The binder in this study, a 121-residue nanobody, covered a patch where helices meet short strands on a helix-turn-helix regulatory protein of the LysR family from Alphaproteobacteria. The target may be just one domain of that protein. All structures and binding effects described here came from computation, and none was measured at the bench.

Target sequence: MRDINIKAIEYFESVARLGSVTKSAEELGVSPSAVSQQIRHLETQFGVKLFRREKRRLTLTQDGEILFQTAAQAFGALRNVRSAITRQRDLRNLIIRVSPSFGVRWLGPRIAGFLADNAEWNIRIDARAGKTVA

Starting nanobody: QVQLVESGGRLVQTGGSLRLSCAASGDISGTLFMGWFRQAPGKEREFVAAIHRLVDEPYYADSVAGRFTISRDNAKNTVALQMNSLKPEDTAIYYCAALGVGVDIADVVYWGQGTQVTVSS

Backbone model:
Amino acid sequence: MRDINIKAIEYFESVARLGSVTKSAEELGVSPSAVSQQIRHLETQFGVKLFRREKRRLTLTQDGEILFQTAAQAFGALRNVRSAITRQRDLRNLIIRVSPSFGVRWLGPRIAGFLADNAEWNIRIDARAGKTVA
Amino acid sequence: QVQLVESGGRLVQTGGSLRLSCAASGDISGTLFMGWFRQAPGKEREFVAAIHRLVDEPYYADSVAGRFTISRDNAKNTVALQMNSLKPEDTAIYYCAALGVGVDIADVVYWGQGTQVTVSS
Repeated sequence: MRDINIKAIEYFESVARLGSVTKSAEELGVSPSAVSQQIRHLETQFGVKLFRREKRRLTLTQDGEILFQTAAQAFGALRNVRSAITRQRDLRNLIIRVSPSFGVRWLGPRIAGFLADNAEWNIRIDARAGKTVA
Repeated sequence: QVQLVESGGRLVQTGGSLRLSCAASGDISGTLFMGWFRQAPGKEREFVAAIHRLVDEPYYADSVAGRFTISRDNAKNTVALQMNSLKPEDTAIYYCAALGVGVDIADVVYWGQGTQVTVSS
């Protein structure tokens, strides 16, 4: 971990995901030259090329593809965790679709009991008939 | 050797729908996007849509956004273009492409041979 520049891996992931050094620089809040420099440093540190240049176009090497798959998964997971933490603050949400009579007479009172002990949940009962069921 | 084979091009009426498919054979590792370009008679080849091979990141030209949907099946190295609400202006030869890092025509590494789409009035 200490010997690997996580910032450089983040820059690499952004370029490979977005397909553009310029768009990656915008996403990361840095200059395009800073992005390119960090990727070159990463290649030096790993001792492998991650991109291949061919007739003015850029492709991913096999090593680059391996790194990107792991990096995209890791950073994607971190972005999802941030969203999940934020959503927890806005309460957990559950939508239960039931017939009108079941919702009013049976399910509603039992959900009220559940919410008394689990106030972080936001439960909505959708008691409309399945007219829009697809 | 990499070969891209398109299918599904045909004549349809204005307002109709059509699905194009493209299958890649050979080793397309190193490319990051697959997508579609089109060339109308007397015009230059233009970008239509592309999708990232490894993550769900689709891209569309403004002229087709909301009407066309690109999708992929990584197990078969295939990409599909669902075209809805077709207009006479969509008449063109549609080319499948595998692209490197980017979605511009300059980033294309491999081209298919094309499939004709004709939208009648």

Residues are numbered sequentially along each chain, not by an antibody scheme. At the outset, the binder's CDR1 loop lay against the target's Ala16, Gly19 and Leu60, CDR2 against Ala16, Arg17 and Phe68, and CDR3 mainly along the strand containing Arg57 to Thr59. Each trial mutated the template, meaning the best design so far, and was compared with it.

## Trial 1: Position 54

In CDR2, leucine 54, which rested on the target's Phe68, was mutated to serine. The variant was predicted to bind more weakly and was set aside. It had no reliable modelled position, but a small polar side chain was probably a poor cover for an aromatic ring.

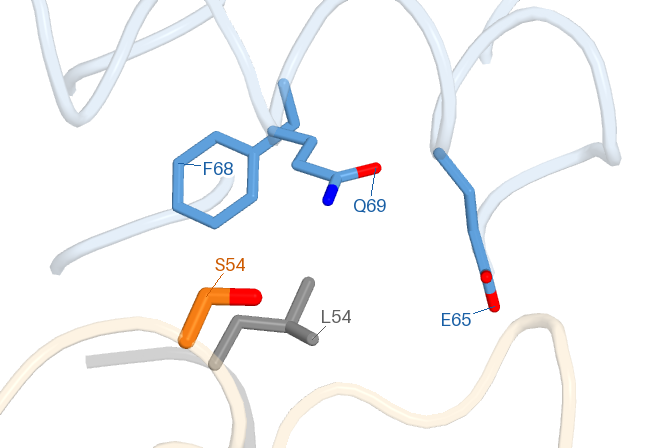
Leucine 54 to serine near the target's Glu65, Phe68 and Gln69, with the old side chain gray, the new one orange and target residues blue. These views use one predicted model apiece and draw its polar contacts as dashes; the description keeps to bonds found in a majority of the models.

## Trial 2: Position 30

Glycine 30 of CDR1, whose backbone hydrogen-bonded to that of the target's Leu60, became serine. Predicted affinity was lower, and the template stood. The binding arrangement was uncertain. Glycine allows close approach and unusual backbone angles, either of which this bond may have needed.

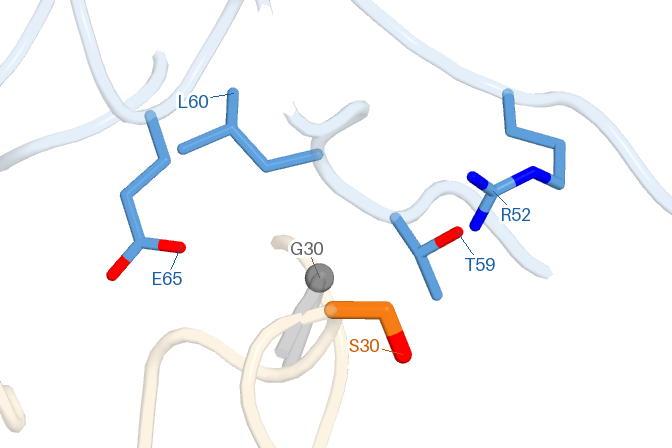
Glycine 30 to serine near the target's Arg52, Thr59, Leu60 and Glu65.

## Trial 3: Position 102

Glycine 102 in CDR3 only grazed the target's Gly19 and was changed to proline. This was predicted to be harmful and was dropped. No dependable complex emerged, perhaps because proline crowded or stiffened the loop.

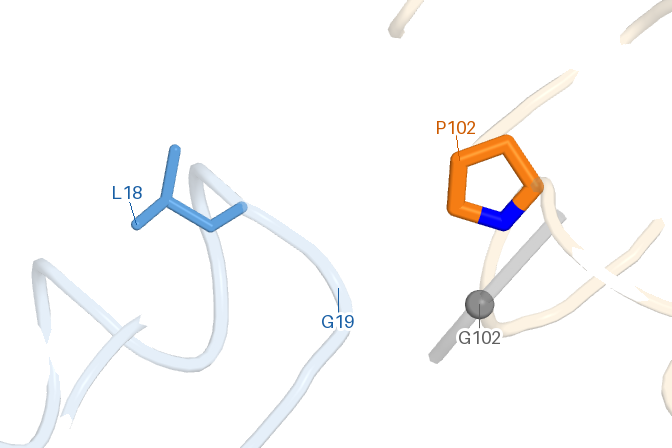
Glycine 102 to proline, overlaid on the template's pose, near the target's Leu18 and Gly19.

## Trial 4: Positions 32 and 52

Two mutations came together: leucine 32 to tyrosine and histidine 52 to glycine. Leu32 had leaned on the target's Ala16 and Leu60, while His52 had hydrogen-bonded to the Ala16 backbone and lain against Arg17 and Phe68.

The pair was predicted to diminish binding greatly and was discarded. The variant could not be placed with confidence. Added bulk at 32, lost contacts at 52, or both could have been responsible.

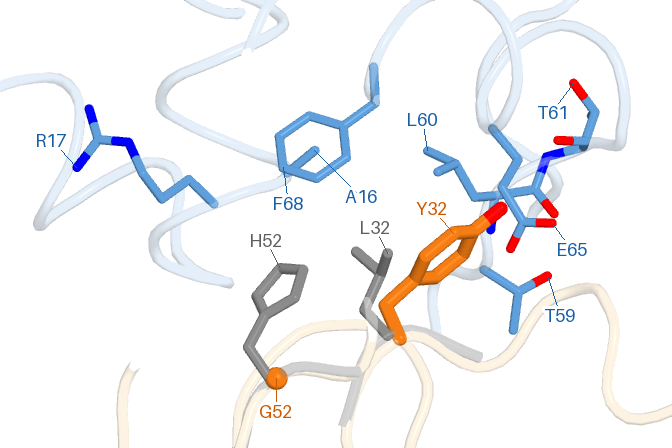
Leucine 32 to tyrosine and histidine 52 to glycine, overlaid on the template's pose, near the target's Ala16, Arg17, Leu60 and Phe68.

## Trial 5: Position 32

Leucine 32, still against the target's Ala16 and Leu60, was mutated to alanine. The variant was predicted to bind more tightly and became the template. Ala32 scarcely reached either residue, but the binder's Val101 gained contact with the target's Val15. Removing bulk may have let CDR3 settle closer.

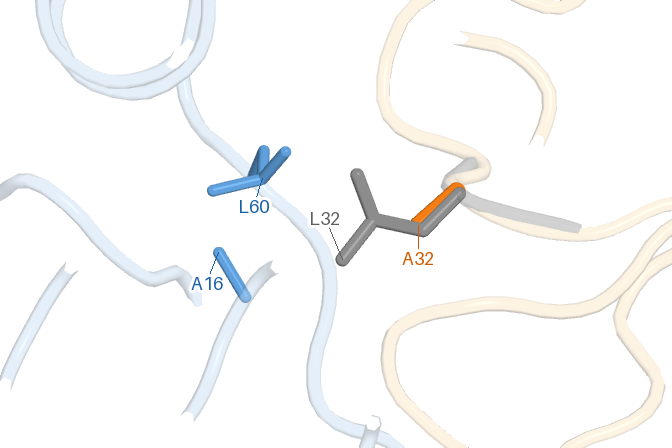
Leucine 32 to alanine beside the target's Ala16 and Leu60.

## Trial 6: Positions 33 and 102

Phenylalanine 33 went to aspartate, and glycine 102 to asparagine. The former had pressed on the target's Gly19, and the latter had brushed it. Together they were predicted to be strongly deleterious, so neither was kept. No trustworthy placement was found. Exchanging a ring for a charge and crowding position 102 were both plausible causes.

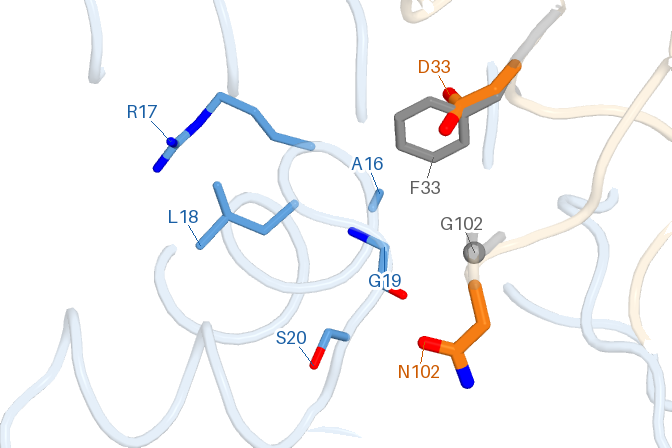
Phenylalanine 33 to aspartate and glycine 102 to asparagine, overlaid on the template's pose, near the target's Ala16 to Ser20.

## Trial 7: Position 100

Glycine 100 of CDR3, in faint contact with the target's Leu58 and Thr59, became leucine. Predicted affinity was far lower, leaving the template unchanged. The complex was poorly defined. A large side chain may have disturbed the neighbouring Val101, whose backbone paired with the target's strand.

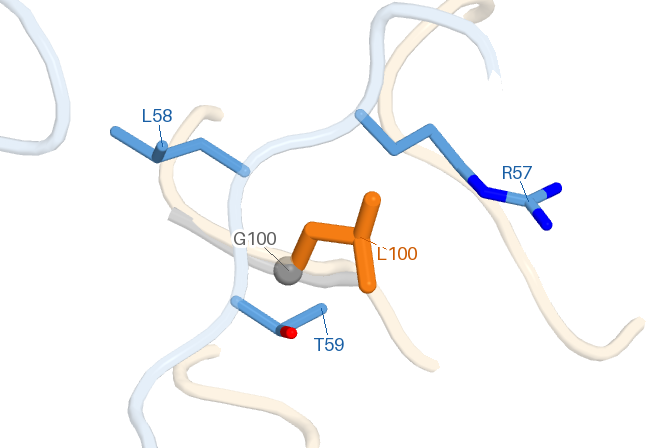
Glycine 100 to leucine, overlaid on the template's pose, near the target's Arg57, Leu58 and Thr59.

## Trial 8: Positions 32 and 101

Alanine 32 was returned to leucine, and valine 101 was mutated to isoleucine. Ala32 had lightly touched the target's Ala16 and Leu60. Val101 had nestled among Val15, Gly19, Phe51, Leu58 and Thr59, with a backbone hydrogen bond to Leu58.

This variant was predicted to bind much more weakly and was rejected. Its placement was unreliable, although it differed from the well-placed starting design only by Ile101. The pocket therefore seemed to lack room for one more carbon.

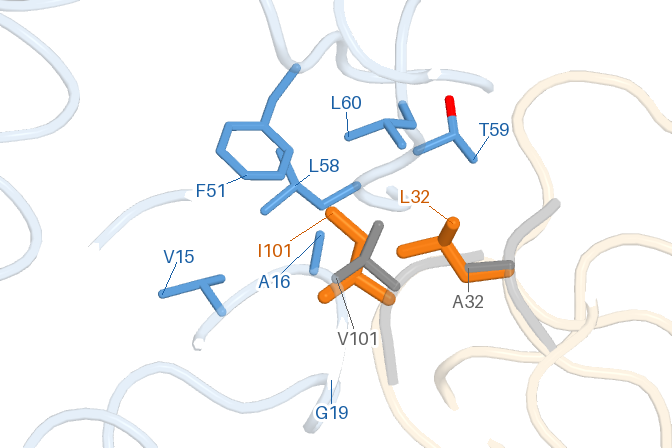
Valine 101 to isoleucine and alanine 32 to leucine among the target's Val15, Ala16, Phe51, Leu58 and Leu60.

## Trial 9: Position 109

Valine 109 in CDR3, which skimmed the target's Arg57 and Thr59, was changed to glutamate. The mutation was predicted to be very harmful and was not retained. An acid near arginine might have formed a salt bridge, but no credible complex resulted, and the light original contacts did not explain so large a loss.

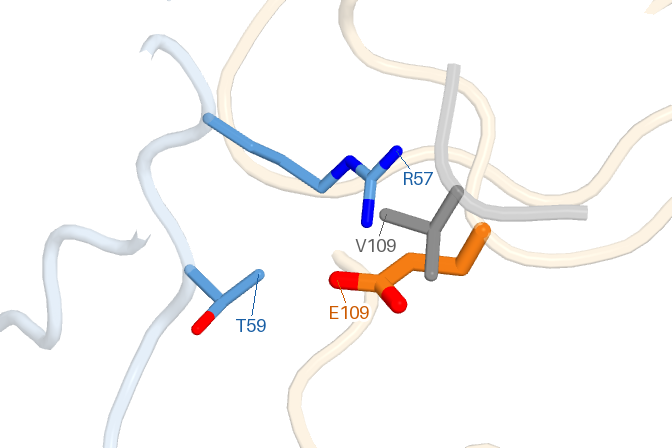
Valine 109 to glutamate near the target's Arg57 and Thr59.

## Trial 10: Position 102

Glycine 102, at the edge of the target's Gly19, next became threonine. Predicted affinity was much lower, and glycine stayed. As with proline and the asparagine-containing pair, the binder had no convincing position. This turn probably needed glycine's small size or flexibility.

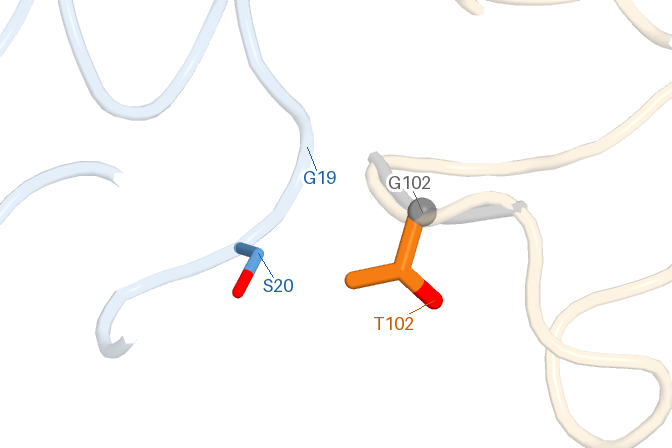
Glycine 102 to threonine, overlaid on the template's pose, near the target's Gly19 and Ser20.

## Trial 11: Position 57

The binder's glutamate 57, lying against the target's Arg17 in CDR2, was mutated to valine. This was predicted to boost binding, and it entered the template.

Val57 kept the contact with Arg17. The binder's Tyr59 moved its hydrogen bond from the backbone of Arg17 to that of Leu18 and gained contact with Lys23, while the binder's Phe33 reached Leu18. The glutamate had shown no salt bridge, so a compact nonpolar group may have suited arginine's hydrocarbon stem better and let its neighbours adjust.

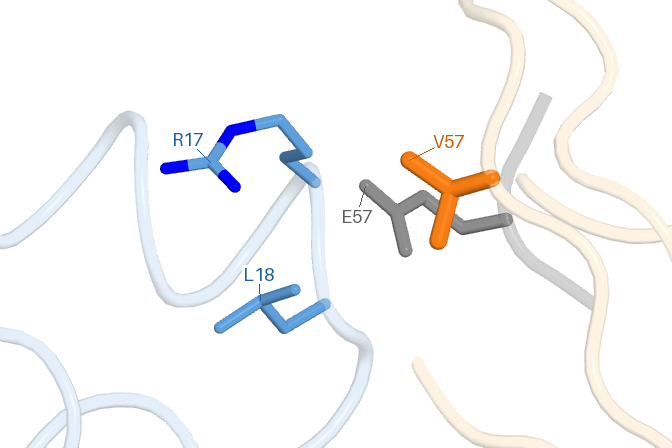
Glutamate 57 to valine beside the target's Arg17 and Leu18.

## Trial 12: Position 109

Valine 109, by now resting on the target's Arg57, became methionine. The change was predicted to be deleterious, and valine remained. Met109 touched both Arg57 and Thr59, and the binder's Arg53 gained a salt bridge to the target's Glu65. These additions did not account for the result, although both substitutions tried here had replaced a short, branched side chain with a longer, flexible one.

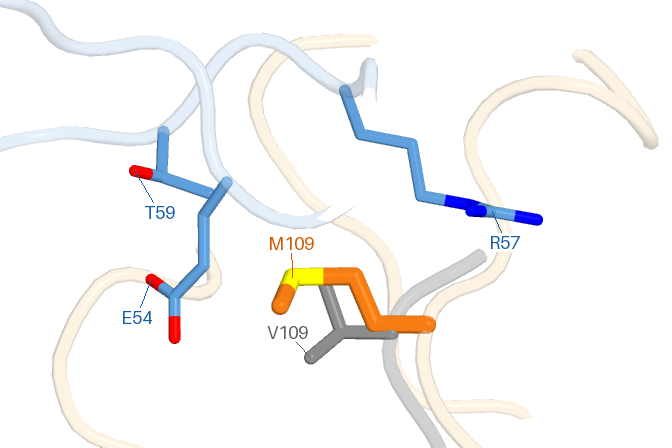
Valine 109 to methionine near the target's Glu54, Arg57 and Thr59.

## Trial 13: Positions 54 and 58

In CDR2, leucine 54 went to phenylalanine and proline 58 to threonine. Leu54 had sat on the target's Phe68, whereas Pro58 had no lasting target contact. Predicted affinity was higher, and both mutations were carried forward.

Phe54 spread across Glu65, Phe68 and Gln69, and the salt bridge from the binder's Arg53 to Glu65 appeared again. Thr58 stayed clear of the target. Broader nonpolar coverage would fit the loss seen with serine at 54, but neither mutation was tested alone, and Thr58 could have altered the loop's shape.

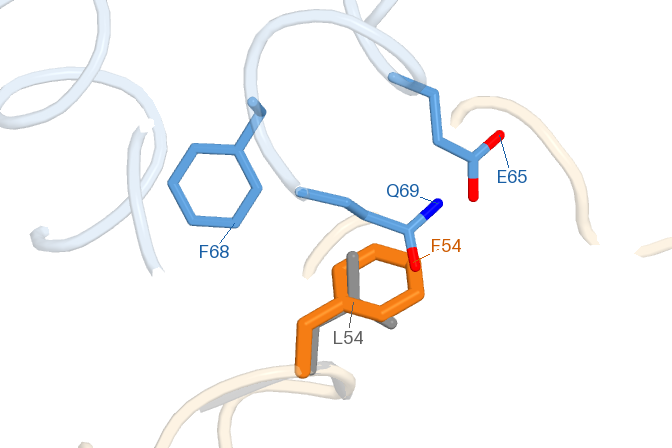
Leucine 54 to phenylalanine beside the target's Glu65, Phe68 and Gln69.

## Trial 14: Position 30

Glycine 30, the backbone partner of the target's Leu60, was mutated to glutamate. The variant was predicted to bind far more weakly and was abandoned. Like the serine variant, it lacked a well-defined placement, suggesting that side chains here interfered with the backbone pairing.

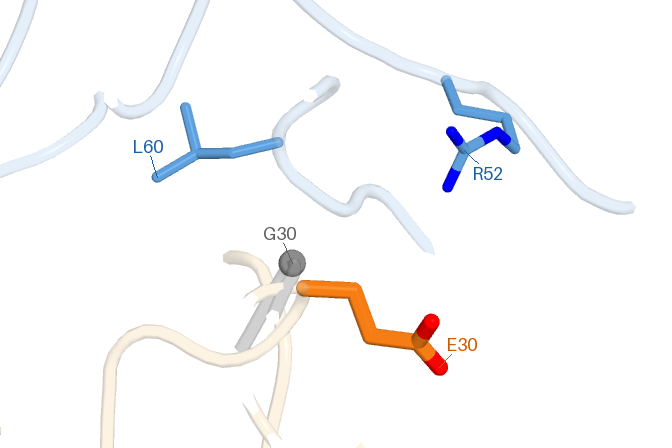
Glycine 30 to glutamate, overlaid on the template's pose, near the target's Arg52 and Leu60.

## Trial 15: Position 107

Aspartate 107 of CDR3, in marginal contact with the target's Arg56, Arg57 and Leu58, became methionine. This was predicted to be beneficial and was adopted. Met107 lay against Arg57 and Leu58, and the backbone of the binder's Gly30 gained a hydrogen bond to the target's Glu65. A long nonpolar chain probably covered the leucine and the arginine stem better than a short acid had.

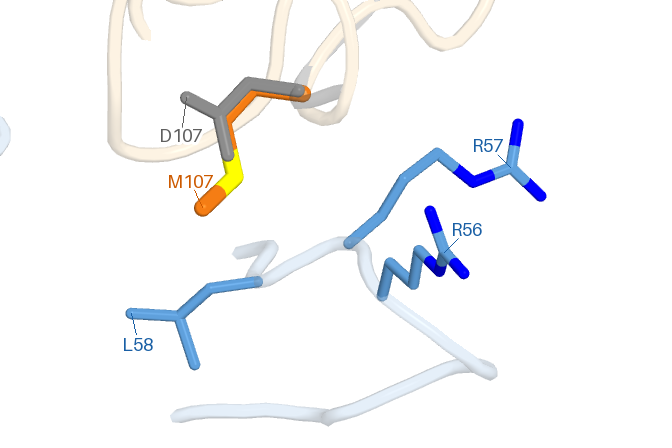
Aspartate 107 to methionine beside the target's Arg56, Arg57 and Leu58.

## What the predictions favored

The best design came from trial 15 and carried Ala32, Phe54, Val57, Thr58 and Met107. It was predicted to bind far more tightly than the starting nanobody, with a confidently modelled interface.

Final nanobody: QVQLVESGGRLVQTGGSLRLSCAASGDISGTAFMGWFRQAPGKEREFVAAIHRFVDVTYYADSVAGRFTISRDNAKNTVALQMNSLKPEDTAIYYCAALGVGVDIAMVVYWGQGTQVTVSS

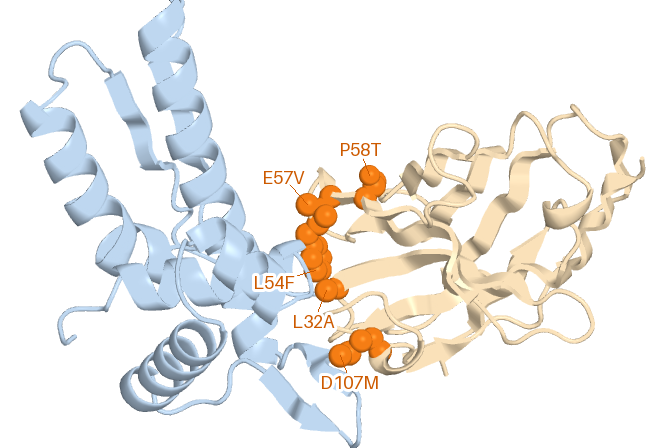
The final complex, with the target pale blue, the binder pale orange and side chains that differ from the start shown as orange spheres.

The predictions favored a close backbone fit, with the binder's Gly30, Val101 and Val108 hydrogen-bonded to the target's Leu60, Leu58 and Arg57, respectively. Valine suited the pocket around the target's Val15, Phe51 and Leu58, alongside glycines at binder positions 100 and 102 and a small residue at 32.

On the helices, the favored design placed His52, Phe54 and Val55 over the target's Phe68, Phe33 and Tyr59 against Leu18, and Arg53 opposite Glu65. Near the target's arginines, nonpolar side chains at binder positions 57 and 107 were predicted to serve better than acids.

The changes to avoid, by these predictions, were side chains at 30, 100 or 102, extra bulk at 101, a small polar residue at 54 and longer replacements for Val109.